# A nanobody against ZapA, substitution by substitution

The starting design is a nanobody that lays all three CDR loops against a helical surface of the cell division protein ZapA from Hoylesella saccharolytica.

Target: MAKDKRDKLKIRLTVYGKEFSVNTPREDEEYYRKAALLVTDLVNFYAERFNKHKEKDEIFLMTLIDVAFRFAKTAANTDAEPYKEVINMLSEEIEACLHETSDE

Starting nanobody: EVQLVESGGGLVEAGGSLRLSCVASGLDFDFYSMAWFRQVPGQEREFVSHIDWSGTSTYYADSVKGRFTISRDNAKNAMYLQMNELKPDDTAVYYCAALIGIFGDIGDPRLYKFWGQGTQVTVSS

Predicted structure:
């Protein structure tokens, strides 16, 4: 049988006073809730520290840069290590194949 | 309620080692960069070390570099400071602190939102 749709949830996220509805598998709900908390905490932090010196859109951009930086750093660390191993293995296989076919 | 609780302080002879722990509750620990500061009575809090939320970027004050190692275990909501080759000048109350965000001077205690109560480290000669 196909997956039971009872395994999916409709959740409501509050992000800095704005509400969003998301349909998500149950196992992913945690990630949506953590994302909402992180963004809210970052906006609140930057607004508290910089509201006299920065406009609202600048505060949101600082939050976006922070989240994007976290993603970029995590992706580089996670993807780099196993990616390097796979690249090395494939490079060795390709070189072996090239030596065999280059005699043709 | 957010709480940061330090432990592991004590009395140790010069050249000795101690390991400080900081356990956090009431926050999403993997969102926060963490730091150790220390304070001698009558002086301002001094930056000791900082570790980012991912655990991959660490920073040290010049006076402790090479002797102290900061680390974290996000599964345990904990941060640690391994202190080796301790000197009498390392005597202070050590505080853990938590910071969310990437902008600002990480050595400035005013940036840190949450603080522990401190643990005393005393290094005798």
């Amino acid at each position: 049988m196909a997956k039971d749709k009872r395994d999916k949830l409709k959740i409501r996220l509050t992000v800095y006073g704005k509400e969003f509805s998301v349909n998500t598998p149950r196992e992913d709900e945690e990630y949506y809730r953590k994302a909402a908390l992180l963004v809210t905490d970052l906006v609140n932090f930057y607004a508290e520290r910089f509201n006299k010196h920065k406009e609202k859109d600048e505060i949101f951009l600082m939050t976006l840069i922070d989240v994007a930086f976290r993603f970029a750093k995590t992706a580089a660390n996670t993807d780099a290590e196993p990616y390097k191993e796979v690249i090395n293995m494939l490079s060795e296989e390709i070189e072996a194949c090239l030596h065999e076919t280059s005699d043709e | 309620e957010v709480q940061l609780v330090e432990s592991g302080g004590g009395l140790v002879e010069a050249g000795g080692s101690l390991r400080l722990s900081c356990v956090a509750s009431g926050l999403d620990f993997d969102f926060y960069s963490m730091a150790w500061f220390r304070q001698v009575p009558g002086q301002e809090r001094e930056f000791v070390s900082h570790i980012d939320w991912s655990g991959t970027s660490t920073y040290y004050a010049d006076s402790v570099k090479g002797r102290f190692t900061i680390s974290r275990d996000n599964a345990k909501n904990a941060m640690y400071l391994q202190m080796n080759e301790l000197k009498p000048d390392d005597t202070a109350v050590y505080y853990c602190a938590a910071l969310i965000g990437i902008f600002g001077d990480i050595g400035d205690p005013r940036l840190y939102k949450f603080w522990g109560q401190g643990t005393q480290v005393t290094v005798s000669s």

Numbering runs sequentially along each chain, without an antibody scheme. In CDR1, D30 pairs with ZapA's K34, while F31 lies against its K34, L37 and L38. In CDR2, D52, W53 and S57 gather around target K73. CDR3 supplies a hydrophobic stretch: L99 and I100 meet target F45, I102 rests against target D66 and F69, and F103 against target Y46, M62 and I65.

All structures and binding effects here are model predictions, and experiments might show otherwise. Each round modifies the reference, meaning the best design so far, and is compared with it.

## Round 1: I to Y at position 100, F to W at position 103

The modelled interface deteriorates sharply. Both CDR3 residues originally sit against ZapA, I100 at its D41, L42 and F45. The larger rings may not fit, but the variant cannot be placed reliably, so there are no new contacts to interpret.

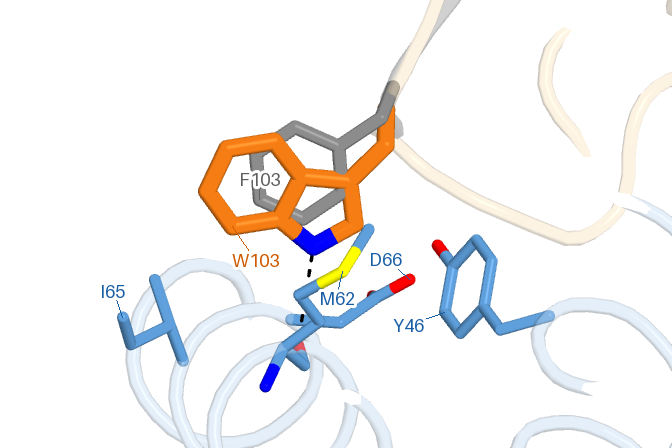
F to W at position 103 near target Y46, M62, I65 and D66, with the old side chain gray, the new one orange and target residues blue. These views use one predicted model apiece and draw its polar contacts as dashes; a bond that most other predictions lack is treated as absent in the text.

## Round 2: L to I at position 99, F to P at position 103

The prediction is essentially level, and the reference stays. Isoleucine still meets target F45, but proline gives up the phenylalanine's contacts. New hydrogen bonds from binder Y32 and T56 to target D41 and K73, respectively, may compensate.

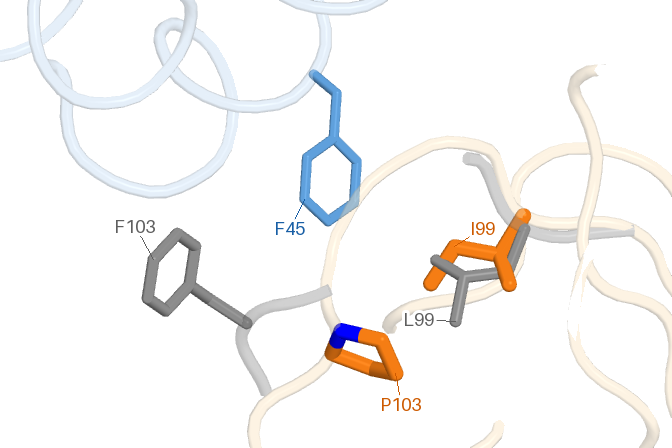
L to I at position 99 and F to P at position 103 with target F45, the old binder overlaid on the new pose.

## Round 3: S to A at position 57, I to L at position 102

This pair is expected to hurt. Leucine keeps isoleucine's partners, but alanine lacks a hydroxyl and loses the hydrogen bond to target K73. Although binder T56 picks one up, the salt bridge from binder D30 to target K34 also disappears. Either substitution could be responsible.

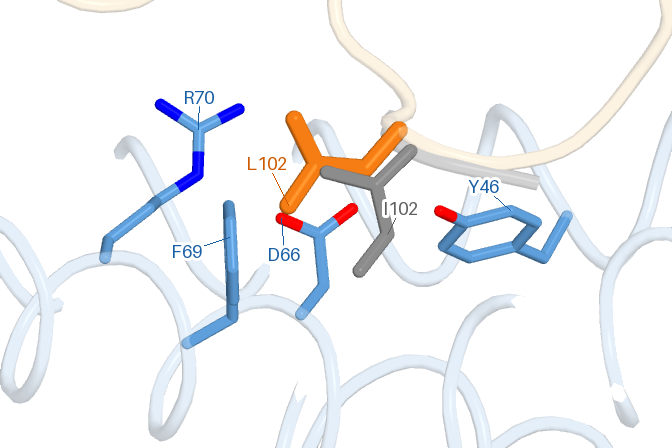
I to L at position 102 beside target Y46, D66, F69 and R70, with the old binder superposed.

## Round 4: I to R at position 102, R to Y at position 110

The variant comes out behind in the prediction. Binder R102 retains the backbone hydrogen bonds to target Y46 and D66, and Y110 adds one to target R49. These contacts do not explain the decline, though placing a charge beside target F69 may be costly.

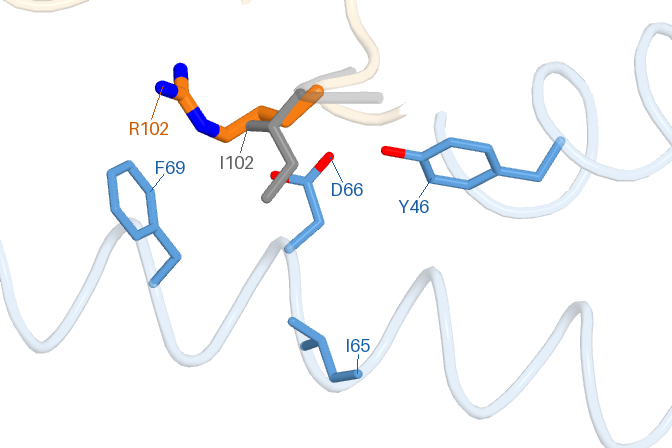
I to R at position 102 among target Y46, I65, D66 and F69.

## Round 5: I to M at position 100, R to D at position 110

Here the modelled interface deteriorates. Methionine reaches the same target residues as isoleucine, and aspartate gains a backbone hydrogen bond to target R49. No lost contact accounts for the result; methionine's greater flexibility is one possibility.

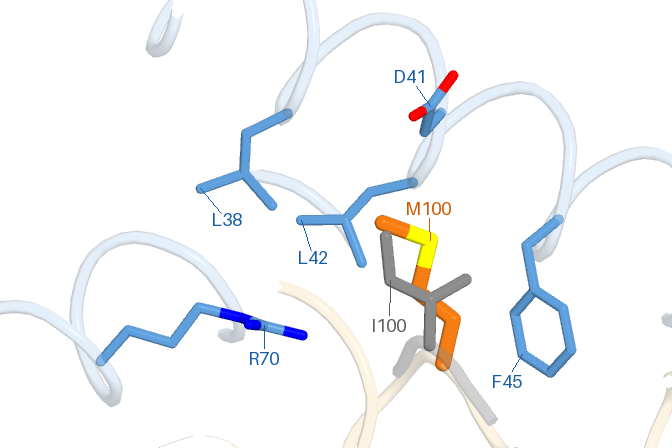
I to M at position 100 with target L38, D41, L42, F45 and R70.

## Round 6: F to L at position 31, L to T at position 99

Together these are expected to hurt. In CDR1, L31 keeps target K34 and L38 but no longer reaches L37, while the smaller, polar T99 nearly lets go of target F45. The reduced hydrophobic contact plausibly outweighs a new salt bridge between binder D28 and target K34.

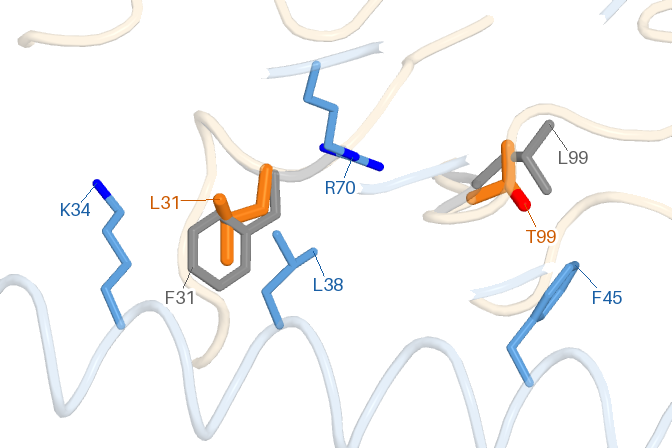
F to L at position 31 and L to T at position 99 near target K34, L38 and F45, with the old binder superposed.

## Round 7: T to W at position 56, L to D at position 111

The modelled interface improves, and both substitutions enter the reference. Where threonine only grazed ZapA, the broad tryptophan ring lies along its K73, T74 and N77. In CDR3, aspartate replaces a backbone hydrogen bond to target R49 with a salt bridge and packing. Binder F103 also gains a backbone hydrogen bond to target Y46. Either substitution, or both, could supply the benefit.

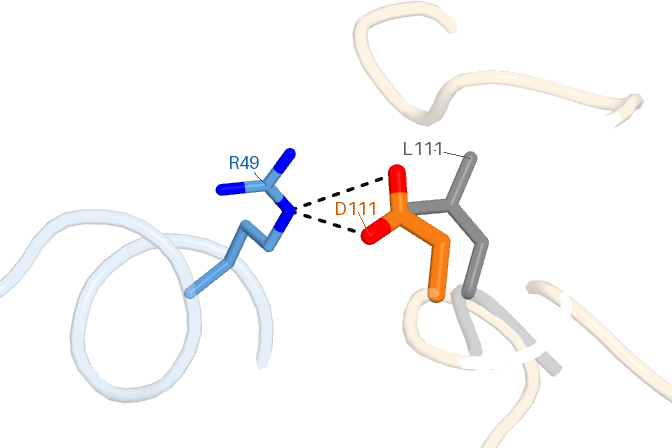
L to D at position 111 beside target R49.

## Round 8: G to Q at position 101, K to R at position 113

This design falls far behind in the prediction. Glutamine contacts target F45 and Y46, which glycine only skimmed, and position 113 gains a salt bridge to target D41. However, binder L99 and I100 both lose target F45, suggesting that a side chain at 101 may displace its neighbours.

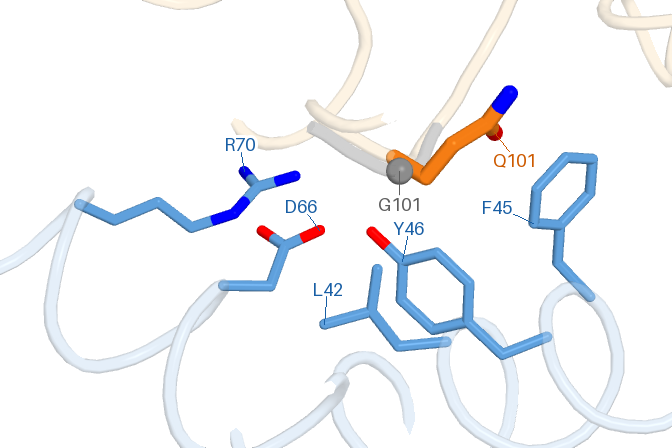
G to Q at position 101 among target L42, F45, Y46 and D66.

## Round 9: W to N at position 53, G to Y at position 104

These substitutions are expected to hurt. Small, polar asparagine does not reproduce tryptophan's packing against target R70 and K73, and tyrosine finds no lasting partner. Binder I100 and F103 also lose backbone hydrogen bonds, so the cost may be spread across CDR2 and CDR3.

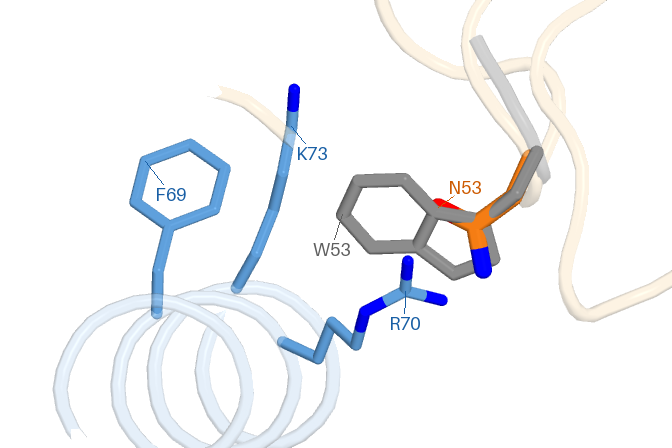
W to N at position 53 near target F69, R70 and K73.

## Round 10: D to Y at position 28, F to L at position 31

The pair comes out ahead in the prediction and is carried forward. Binder D28 hardly engaged ZapA, whereas Y28 lies along its E30, K34 and L37 and hydrogen-bonds to E30. Binder Y32 gains a hydrogen bond to target D41. Leucine again gives up target L37, as in round 6, but tyrosine now covers it, which may make the smaller side chain acceptable.

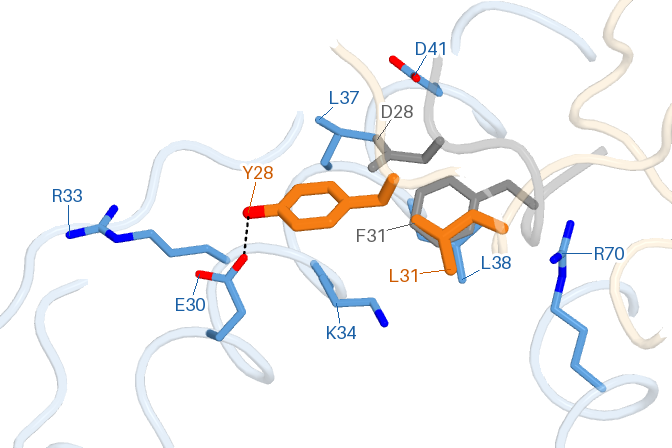
D to Y at position 28 and F to L at position 31 against target E30, K34, L37 and L38.

## Round 11: L to F at position 99, F to Y at position 103

With these rings the modelled interface deteriorates. Binder F99 still meets target F45, while Y103 keeps target Y46 but trades I65 and D66 for F50 and M62. Binder I100 loses its backbone hydrogen bond to target R70, perhaps because the added bulk unsettles CDR3.

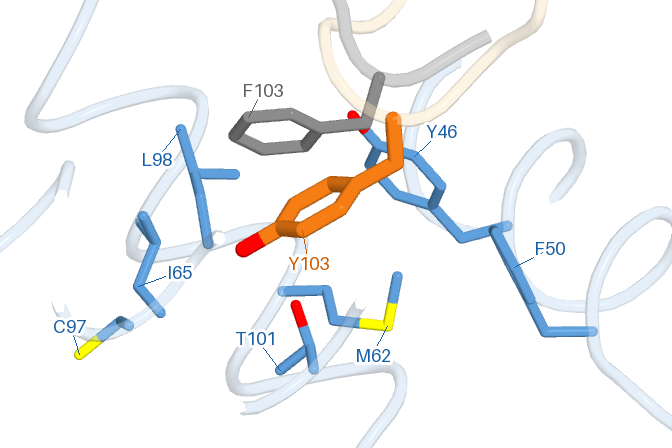
F to Y at position 103 with target Y46, F50, M62 and I65, the old binder overlaid.

## Round 12: D to H at position 30, G to V at position 104

The prediction puts this variant behind. Histidine touches target K34 without aspartate's salt bridge, and binder Y28 loses target E30. Valine now reaches target F45, but binder D111 leaves it. The missing charge pair is a plausible cause, though it is not isolated.

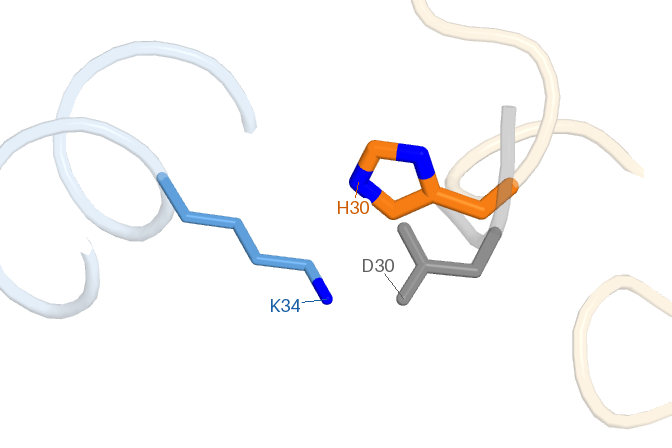
D to H at position 30 beside target K34.

## Round 13: Y to D at position 28, D to N at position 111

This combination is expected to hurt badly. Aspartate forms a salt bridge with target K34 but surrenders tyrosine's broad contact. Neutral asparagine keeps only a hydrogen bond to target R49, which now has binder R110's positive charge nearby. Lost packing and poorer electrostatics may both contribute.

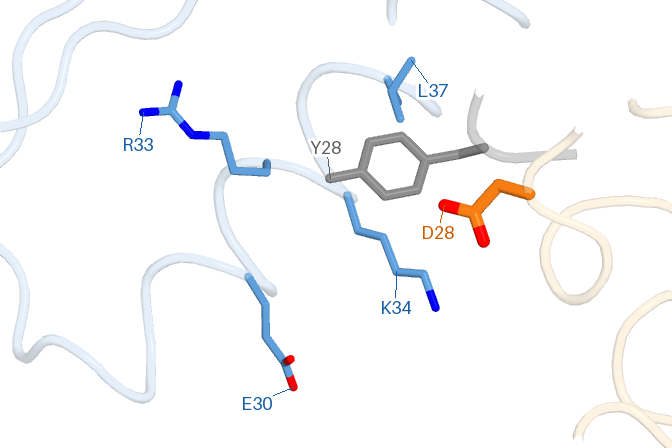
Y to D at position 28 near target E30, R33, K34 and L37.

## Round 14: Y to I at position 32, I to L at position 102

The modelled interface deteriorates severely. Isoleucine cannot make tyrosine's hydrogen bond to target D41, and the pose shifts, with binder Y28 moving from target E30 and K34 toward L38 and D41. Binder L102 stays against target D66 and F69, which suggests the main disturbance is in CDR1.

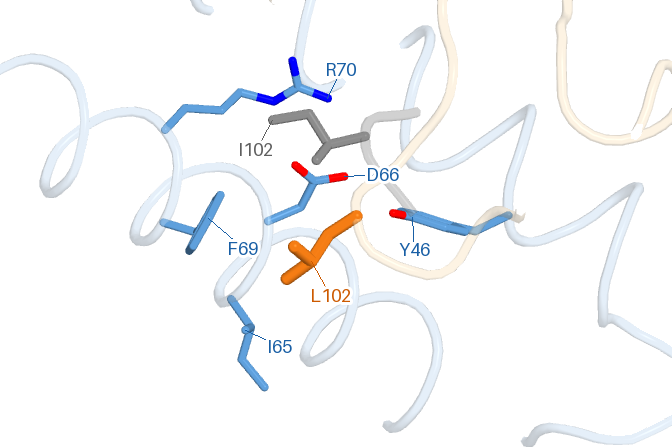
I to L at position 102 among target Y46, I65, D66, F69 and R70.

## Round 15: Y to F at position 32, I to T at position 100

These come out behind in the prediction. Removing tyrosine's hydroxyl removes the bond to target D41, and threonine, smaller and more polar than isoleucine, loses target L38 and F45. Binder Y28 also parts from target E30. Both substitutions could reasonably carry a cost.

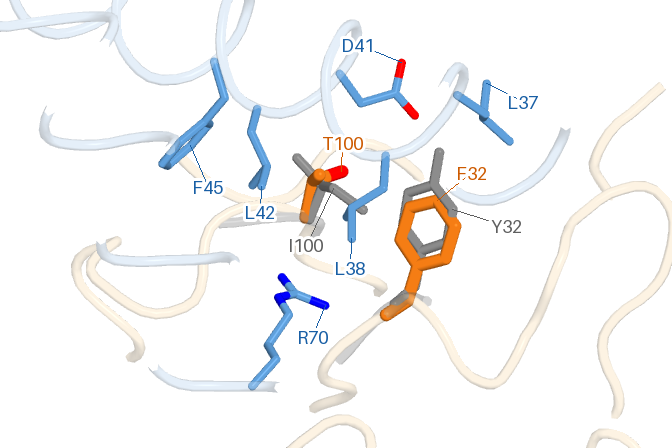
Y to F at position 32 and I to T at position 100 near target L38, D41, L42 and F45.

## Round 16: S to G at position 54, I to V at position 102

The pair is expected to help and joins the reference. The contacts do not show why: valine preserves isoleucine's interactions with target D66, F69 and R70, and neither residue at 54 holds onto ZapA. Glycine might relax the CDR2 turn, or valine might fit more easily.

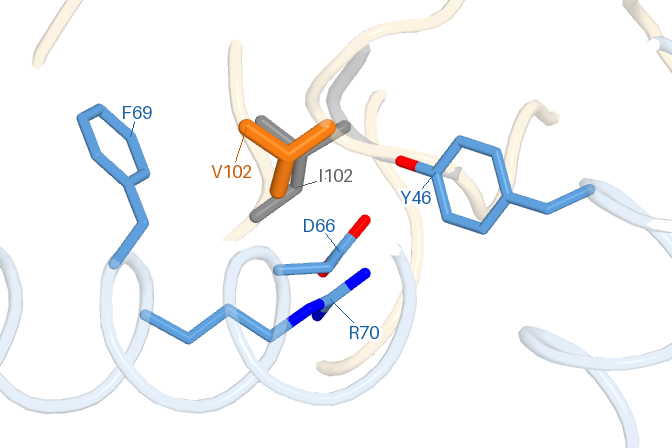
I to V at position 102 with target Y46, D66, F69 and R70.

## Round 17: D to K at position 30, Y to L at position 32

In the prediction this variant lands far behind. The salt bridge to target K34 and the hydrogen bond to target D41 both vanish, and binder Y28 and L31 also lose K34. Repulsion between the lysines may compound the loss of these two polar anchors.

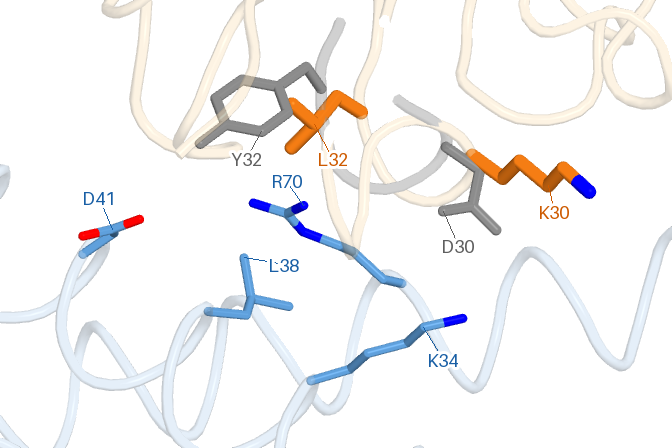
D to K at position 30 and Y to L at position 32 near target K34, L38, D41 and R70.

## Round 18: W to S at position 56, V to I at position 102

The modelled interface deteriorates. Serine only brushes target K73, giving up tryptophan's coverage of K73, T74 and N77. Isoleucine keeps target D66 and F69 but loses R70. The missing ring is the larger structural change and the likelier cause.

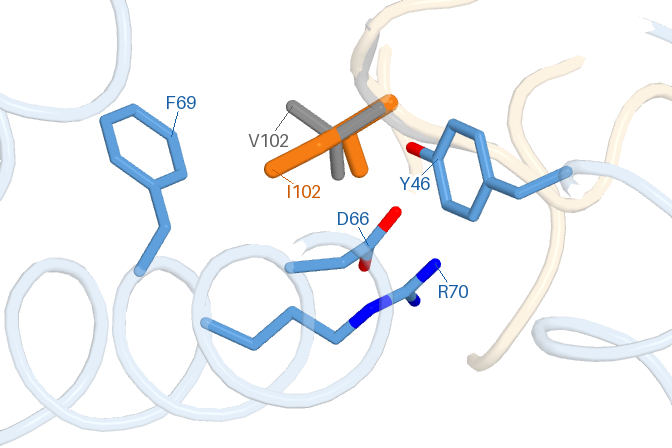
V to I at position 102 beside target Y46, D66, F69 and R70, with the old binder superposed.

## Round 19: V to I at position 102, D to E at position 108

No appreciable change is predicted, so the reference stands. Isoleucine matches valine's contacts, and neither acid at 108 engages ZapA consistently. This suggests that valine and isoleucine are nearly interchangeable here, and points toward position 56 as the main cost in round 18.

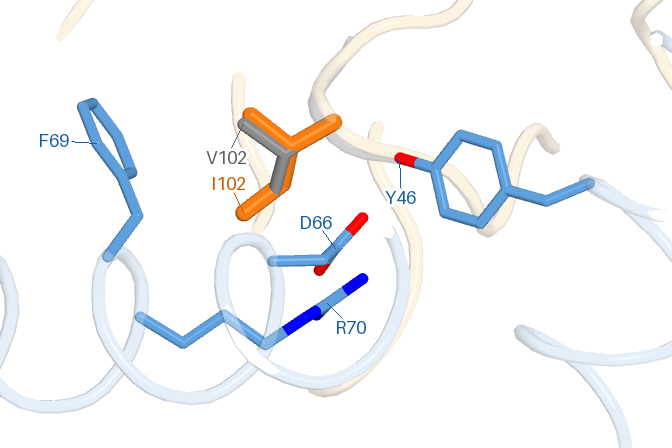
V to I at position 102 among target Y46, D66, F69 and R70.

## The final design

The best design is the reference from round 16, far ahead of the start in the prediction and with a confidently modelled interface. It carries D to Y at position 28, F to L at position 31, S to G at position 54, T to W at position 56, I to V at position 102 and L to D at position 111.

Final nanobody: EVQLVESGGGLVEAGGSLRLSCVASGLYFDLYSMAWFRQVPGQEREFVSHIDWGGWSTYYADSVKGRFTISRDNAKNAMYLQMNELKPDDTAVYYCAALIGVFGDIGDPRDYKFWGQGTQVTVSS

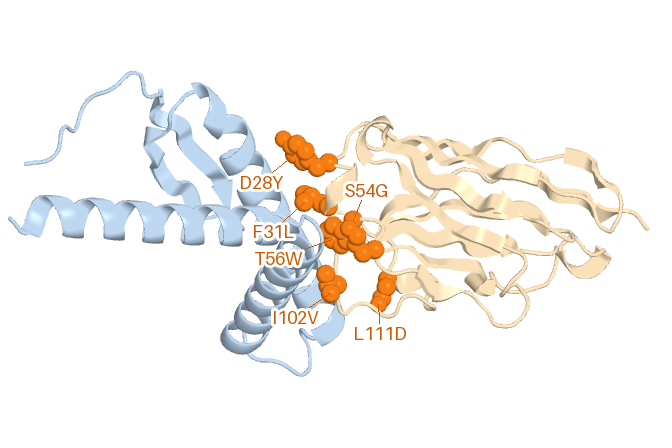
The final complex, with ZapA pale blue, the nanobody pale orange and side chains that differ from the start as orange spheres.

## What ZapA wants from a binder

The predictions favor a hydrophobic CDR3 of moderate bulk: leucine at 99 and isoleucine at 100 against target F45, glycine at 101, valine or isoleucine at 102 beside target D66 and F69, and phenylalanine at 103 against target Y46, M62 and I65. That last ring may be dispensable, since a variant with proline there holds level.

In the other loops they favor broad aromatics, with Y28 along target E30, K34 and L37, and W53 and W56 around target K73. Alongside Y28, leucine suffices at 31. Binder aspartates at 30, 52 and 111 complement target K34, K73 and R49, respectively, while the hydroxyls of binder Y32 and S57 suit target D41 and K73.

The predictions disfavor enlarging residues across binder positions 99 to 104, making 99 or 100 polar, shrinking the aromatics at 28, 53 or 56, removing the acid at 30 or 111, and replacing Y32. Because every substitution is tested with a partner, these preferences for individual positions remain inferences.